The target is a methyltransferase domain-containing protein from rosids, possibly just one domain of it.

Target sequence: MKYEEEEEEDLRVPQHRKISVLIGKARIESKHEVLDIGCGWGTFAIEVVKQTGCKYTGITLSKEQLNFAELKVKDAGLQDRIRFLLCDYRELPDTIKYDRIISWQLLGDY

Starting minibinder sequence: QEAYNRLLLNGKGEGYYFVVNFDGHERRYSFPASKDADEDEVRRAATKWFLENFDAIIEEIREEVEDDDEFIVVFDVRVRKAKSQ

The two are predicted to dock like this:
């Protein structure tokens, strides 16, 4: 069994995907409030906000992802625009509205 | 899932739908909202319906894009009145 502690490289960064393509497809603008269902480790949120200036809420069921993503956002100085919630999307309050809701759906190893 | 699709399709033209984009395609989903609802109330209703049906919508899309190893689903809250006059 190999533990990934020996690698510092962030294997989940979508380096083969262009975040600017997502922003164009999702039509994300600086005035928007965006919900990201399954926000992962936070890198996506940071890059989207850096490129657009939008407000961003990421939700995850993983406490480890939440903690890591919050530290990354703080280190990037973006905590006034990006928040993360440990939340199932089915439990979001009915009073919340978003201009865009996005979700990356990863089907498999490739 | 058929019940879900039939409900949304049977609601066609009752005033409101939201848009879901995936891989450059658009799909419209009808949802109920009061005729007297203001824009914020209509947006919240659209968001509620999308989230309540999120798993079914994702499954429907996944079957359509069967060969992709990933895809992006985008809910566009641009609520439009169907059958406007």
């Amino acid at each position: 069994m190999k533990y990934e502690e020996e690698e510092e490289e962030d294997l989940r960064v979508p380096q083969h995907r262009k975040i600017s393509v997502l922003i164009g497809k999702a039509r994300i603008e600086s005035k928007h409030e965006v919900l990201d269902i399954g926000c992962g480790w936070g890198t996506f949120a940071i890059e989207v906000v850096k490129q657009t200036g939008c407000k961003y809420t990421g939700i995850t069921l993983s406490k480890e992802q939440l903690n890591f993503a919050e530290l990354k956002v703080k280190d990037a100085g973006l905590q006034d625009r990006i928040r993360f919630l440990l939340c199932d999307y089915r439990e979001l309050p009915d009073t919340i509205k978003y201009d865009r809701i996005i979700s990356w759906q990863l089907l498999g190893d490739y | 899932q058929e019940a879900y699709n039939r409900l949304l399709l049977n609601g066609k033209g009752e005033g409101y739908y939201f848009v879901v984009n995936f891989d450059g395609h658009e799909r419209r989903y009808s949802f109920p909202a009061s005729k007297d609802a203001d824009e914020d109330e209509v947006r919240r209703a659209a968001t509620k319906w999308f989230l309540e049906n999120f798993d079914a919508i994702i499954e429907e899309i996944r079957e359509e894009v069967e060969d992709d190893d990933e895809f992006i689903v985008v809910f566009d809250v641009r609520v439009r009145k169907a059958k406007s006059q």

All structures and binding effects described here are computed predictions, not experimental findings.

The first mutant is L51F+D55W, in the binder's second helix, where L51 packs against target Y89 and D55 hydrogen-bonds to it. One would expect it to bind more weakly than the starting design, which remains the reference. F51 reaches further, adding target L35, I37, L92 and I101, and W55 keeps the hydrogen bond, but binder R62 loses its bond to target Q105. The extra bulk may displace the helix.

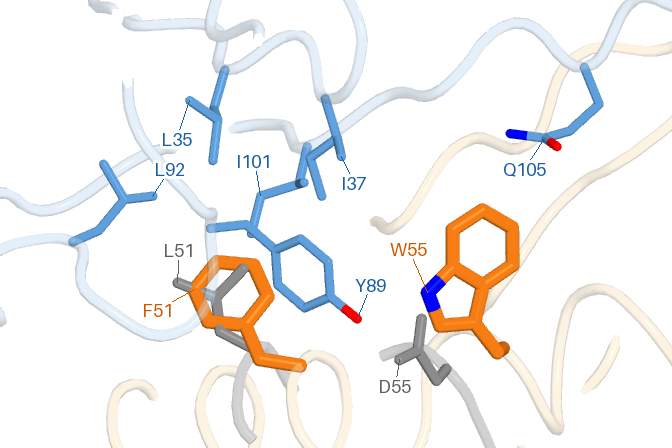
L51F+D55W near target I37, Y89 and Q105, with old side chains gray, new ones orange and target residues blue. Each close-up shows one of several predicted models, with close polar atoms joined by dashes; a bond that most other predictions lack is treated as absent in the text.

In F54E+F75M, helical F54 starts out against target I37, Y89 and S103, while F75, in the binder's third strand, packs on target I101 and pairs with its backbone. The mutant is predicted to engage the target far less strongly than the reference. No reliable bound arrangement emerges. A charge on a largely hydrophobic patch is a plausible cause, although the loss of either ring could matter.

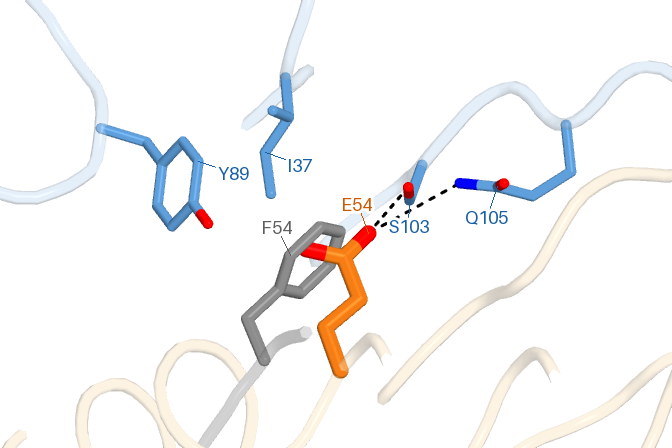
F54E with target I37, Y89, S103 and Q105.

E26K+R62I changes a second-strand residue with no lasting target contact and the helical arginine that hydrogen-bonds to target Q105. Placed in the reference, the pair leaves predicted binding about where it was and is not kept. K26 stays out of contact, and I62 rests on target L107. Nonpolar packing may make up for the missing hydrogen bond.

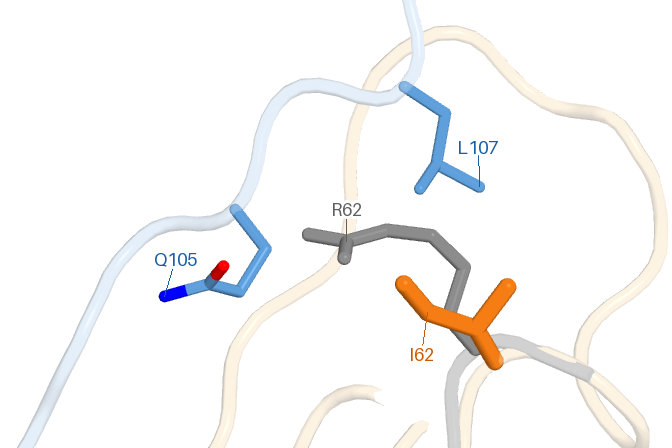
R62I with target Q105 and L107.

F50H+F75Y alters helix and strand phenylalanines that both lean on target I101. My guess from the prediction is that it weakens binding. Both new rings still touch I101, but binder D40 loses its salt bridge to target K97, and binder V74 and V77 lose packing. More polar rings probably suit this hydrophobic spot less well.

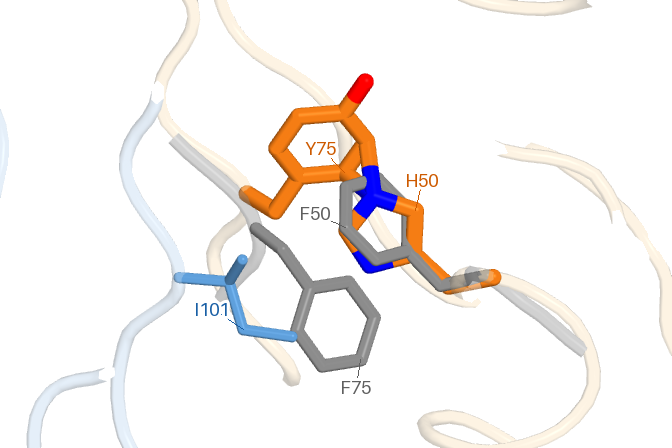
F50H+F75Y around target I101.

L51V+F54V shortens the helix side chains that cover target Y89 and, for F54, also I37 and S103. What happens to predicted binding is that it drops sharply. The model cannot place the binder with confidence. Valine is probably too short to fill this space, and its branching also makes it a poor helix former.

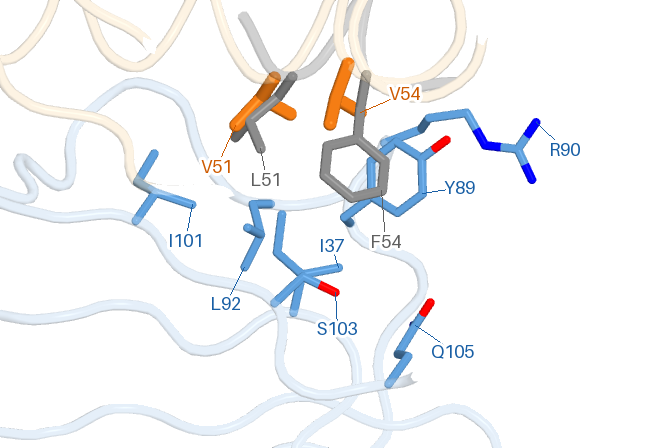
L51V+F54V with target residues including I37, Y89 and S103.

T47L+D68K replaces a helix residue that grazes target I101 and a loop residue that grazes target L107. One would expect binding about as tight as that of the reference, which stays. L47 now packs on I101, while K68 remains peripheral. The gain may be cancelled by losses elsewhere, including the salt bridges from binder D40 and D76 to target K97 and R100.

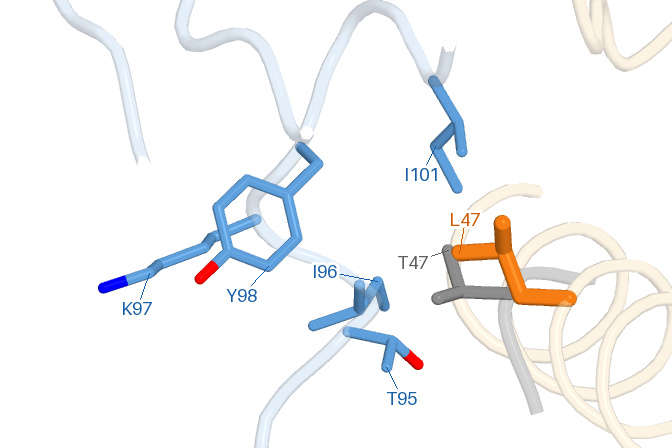
T47L with target residues including I96, K97 and I101.

D69P+I72L acts on the third strand and the loop entering it. D69 makes a backbone hydrogen bond with target L107, and I72 packs against target L22 and W104. In the model, this mutant engages the target more strongly and becomes the reference. Both positions keep their contacts, while binder E70 gains a hydrogen bond to target W104 and binder D76 a salt bridge to target R27. Proline may stiffen the loop, or leucine may seat the strand better; their effects cannot be separated.

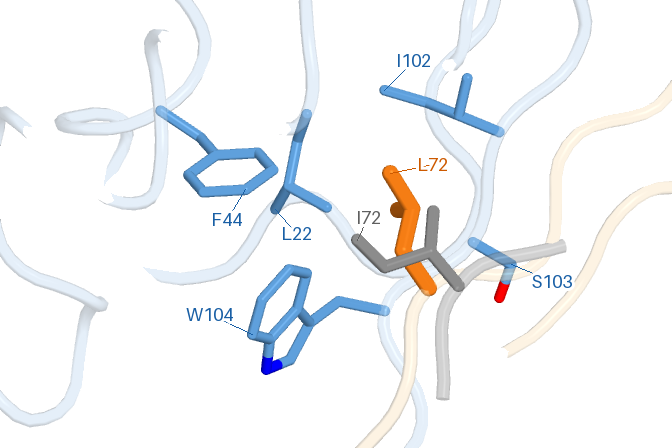
I72L with target residues including L22 and W104.

F54S+L72V trims the ring lying on target I37, Y89 and S103 and the new leucine on target L22 and W104. Placed in the reference, it shifts predicted binding very unfavorably. No convincing complex forms, as with the earlier mutants lacking F54. That ring looks like an anchor, though it is never replaced alone.

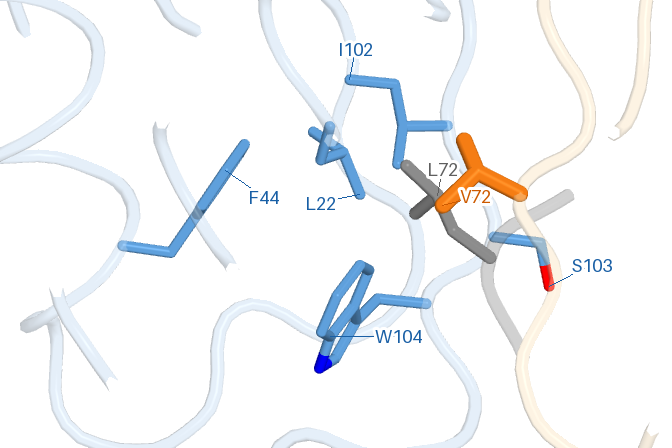
L72V with target residues including L22, I102 and W104.

T47W+F50Y enlarges two helix residues at target I101, which T47 only brushes and F50 packs against. Going by the model, my guess is that binding weakens. W47 spreads over target L35, L92, I96 and I101, but Y50 loses steady contact, and binder R43 and V77 lose their polar links to target D99. Tryptophan may crowd its neighbors, or the tyrosine hydroxyl may be unwelcome.

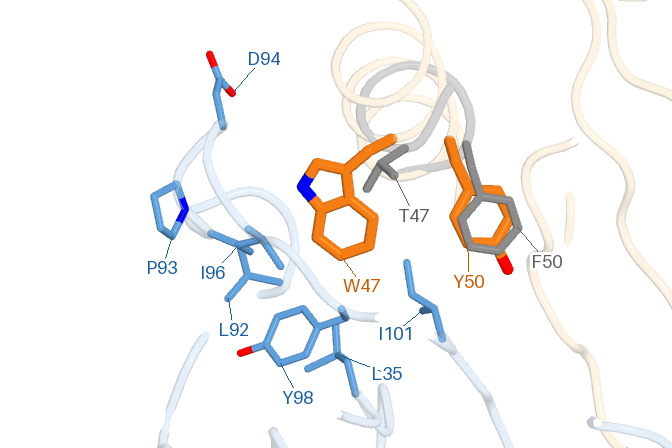
T47W+F50Y with target residues including L35, L92, I96 and I101.

E52R+D76E combines a helix position lacking steady target contact with the strand aspartate that forms salt bridges to target R27 and R100. Predicted binding goes up, and this mutant becomes the reference. E76 keeps the salt bridges and R52 stays off the target. Binder R43 and R44 now pack on target K97, and R44 on T95 too, although the links to target D99 and the hydrogen bond to W104 disappear. Glutamate's longer reach may suit the arginines, but R52 could contribute indirectly.

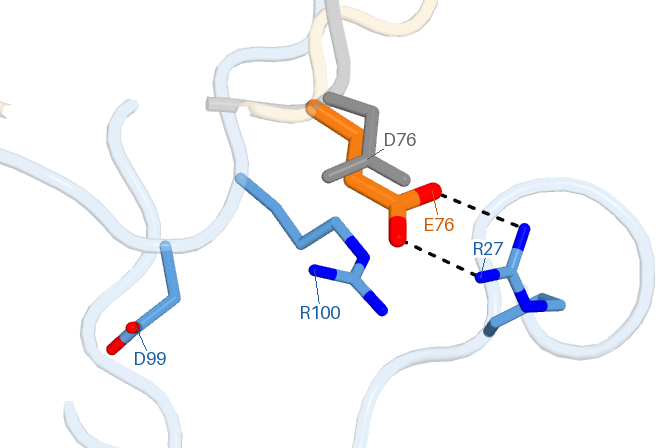
D76E with target R27, D99 and R100.

N10D+F75I changes a first-helix residue with no steady target contact and the strand ring on target I101. One would expect much weaker binding than with the reference. D10 makes no lasting contact, and I75 retains both backbone pairing and packing with I101. The contacts alone do not explain the drop.

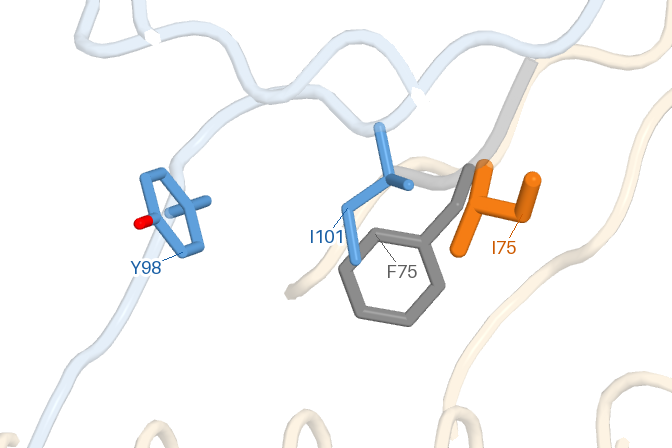
F75I with target Y98 and I101.

N21R+F75I pairs the same replacement at target I101 with one at a first-strand asparagine that has no stable target contact. The modelled mutant engages the target far less strongly than the reference. I75 again holds its contacts, while R21 lies against target R27, where like charges may repel. Since two large losses share F75I, it is the likelier cause, perhaps because isoleucine cannot reproduce the ring's fit.

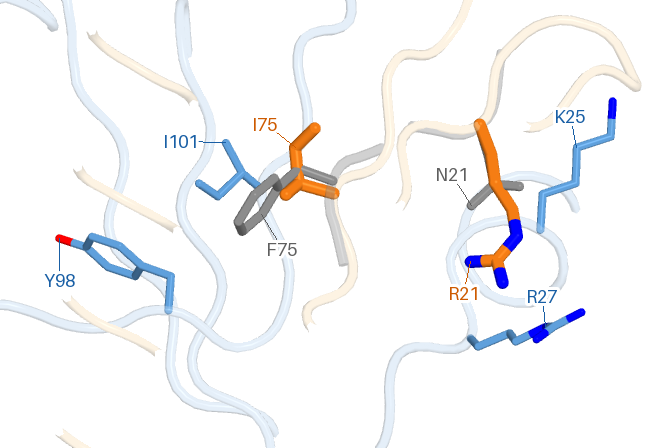
N21R+F75I with target K25, R27, Y98 and I101.

D38S+D55E involves a loop residue without steady target contact and the helical aspartate hydrogen-bonded to target Y89. In the reference background, it leaves computed binding essentially unchanged and is not carried forward. S38 remains uninvolved, while E55 keeps the bond and adds a salt bridge to target R90. Such a bridge may be worth little if water competes for both charges.

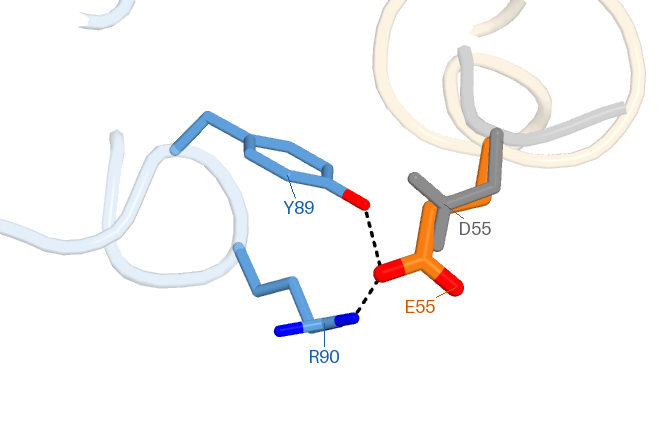
D55E with target Y89 and R90.

V65I+E76K changes a loop valine just touching target L107 and reverses the charge that pairs with target R27 and R100. My guess, based on the prediction, is that it weakens binding. I65 has no steady contact. K76 hydrogen-bonds to the backbone of target K25 and packs on A26 and R100, but the salt bridges are gone. This basic patch probably prefers an acidic partner.

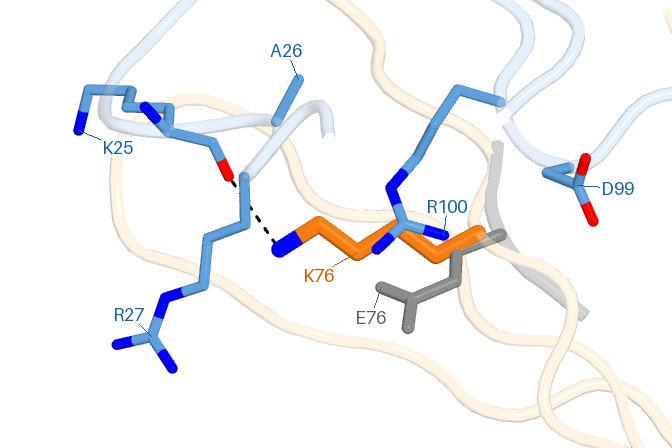
E76K with target K25, A26, R27, D99 and R100.

F71M+F75K replaces strand rings at positions that pair with and pack on target Q105 and I101, respectively. What happens to modelled binding is a steep fall. Those contacts survive, and K75 adds a hydrogen bond to the backbone of target Y98. However, binder P69 loses its backbone bond to target L107, and binder E76 its salt bridge to target R100. Flexible side chains, one charged and beside a hydrophobic residue, may support the strand poorly.

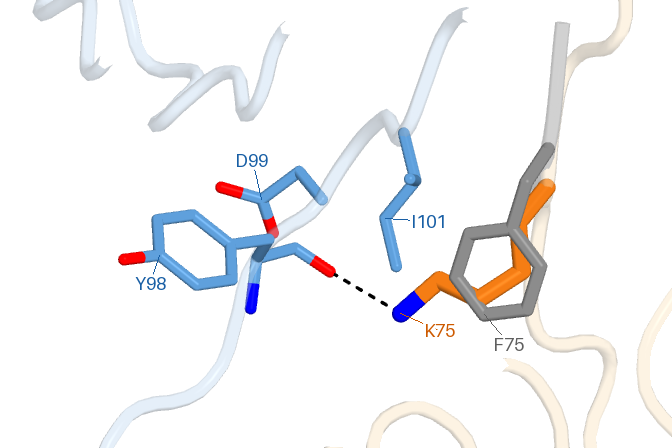
F75K with target Y98, D99 and I101.

I58L+F75V alters the helix residue packed on target Q105 and the ring on target I101. One would expect it to bind more weakly than the reference. Both positions keep their contacts, and binder R43 regains its salt bridge to target D99. Loss of the ring's fit is again a reasonable suspect, though the contacts do not show why this mutant suffers less than those with I75.

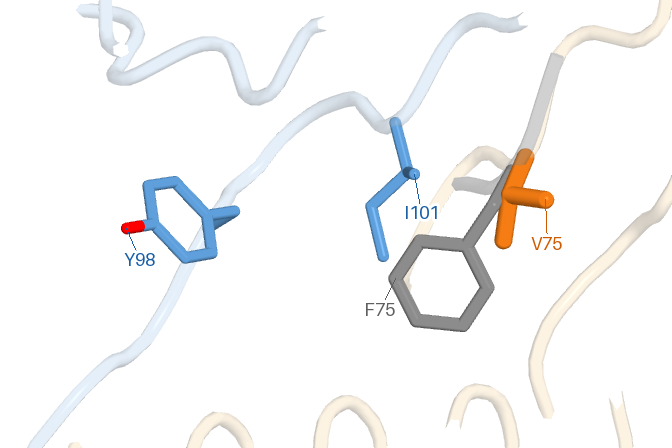
F75V with target Y98 and I101.

In L51M+L72V, the original L51 only skims target I37, Y89, L92 and I96 in the current reference, while L72 packs on target L22 and W104. The mutant is predicted to engage the target less strongly. M51 packs on target L35, I37 and Y89, and V72 keeps its partners. Valine may fill its site less completely, or methionine's added packing may not repay the cost of fixing a flexible side chain.

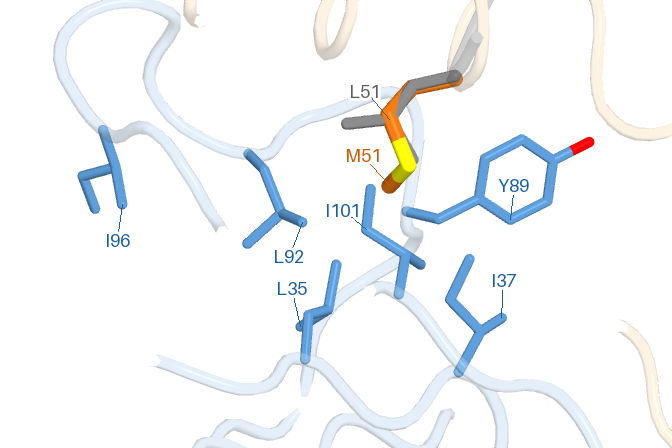
L51M with target residues including L35, I37 and Y89.

L51M+P69V revisits that lightly touching leucine along with the loop proline, whose backbone bonds to target L107. Placed in the reference, the pair shifts predicted binding strongly for the worse. M51 packs on target I37 and Y89, but V69 loses the backbone bond and merely brushes target Q105 and L107. The loop may have slipped without proline's restraint, although M51 could share the blame.

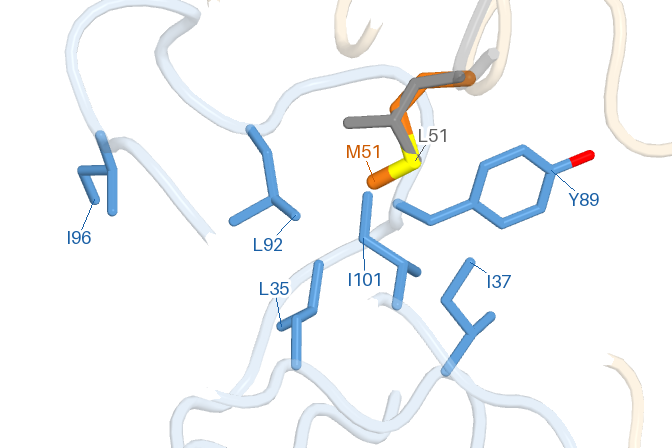
L51M, as modelled alongside P69V, with target residues including I37 and Y89.

D40W+V73Q replaces a helix aspartate resting on target K97 and a strand valine whose backbone pairs with target S103. From the model, my guess is that it greatly weakens binding. No dependable binding geometry is found, so there are no new contacts to inspect. Glutamine may destabilize the pairing strand, or tryptophan may fit badly beside K97.

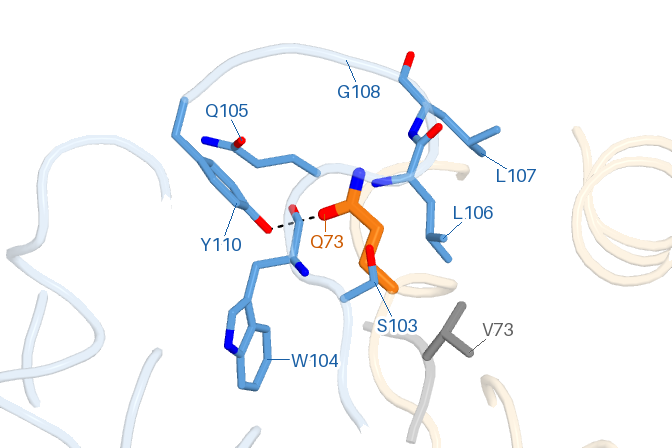
V73Q with target residues including S103, W104 and Q105.

The best design overall is the current reference, carrying E52R+D69P+I72L+D76E. It has a confidently modelled interface and is predicted to bind far better than the starting design.

Final sequence: QEAYNRLLLNGKGEGYYFVVNFDGHERRYSFPASKDADEDEVRRAATKWFLRNFDAIIEEIREEVEDDPEFLVVFEVRVRKAKSQ

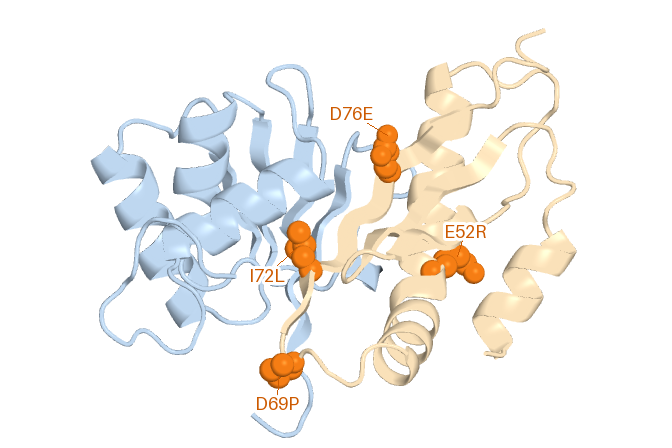
The final complex, with the target pale blue, the binder pale orange and side chains that differ from the start as orange spheres.

For this target, the predictions favor a binder strand laid along the target's own, with binder positions 69, 71, 73 and 75 making backbone hydrogen bonds to target L107, Q105, S103 and I101. On the binder, they favor proline at 69, leucine at 72 against target L22 and W104, and an acidic residue at 76, glutamate in the best design, facing target R27 and R100. The binder's hydrophobic anchors appear to be F54, over target I37 and Y89, and F50 and F75, on target I101. Leucine at binder position 51 fares better than the alternatives tried, while positions 55 and 62 tolerate some change.

Because replacements come in pairs, these individual preferences are inferences. The predictions argue against shrinking the phenylalanines or making them polar, putting positive charge opposite the target's arginines, and adding bulk at binder positions 47 or 51 merely to touch more of the target.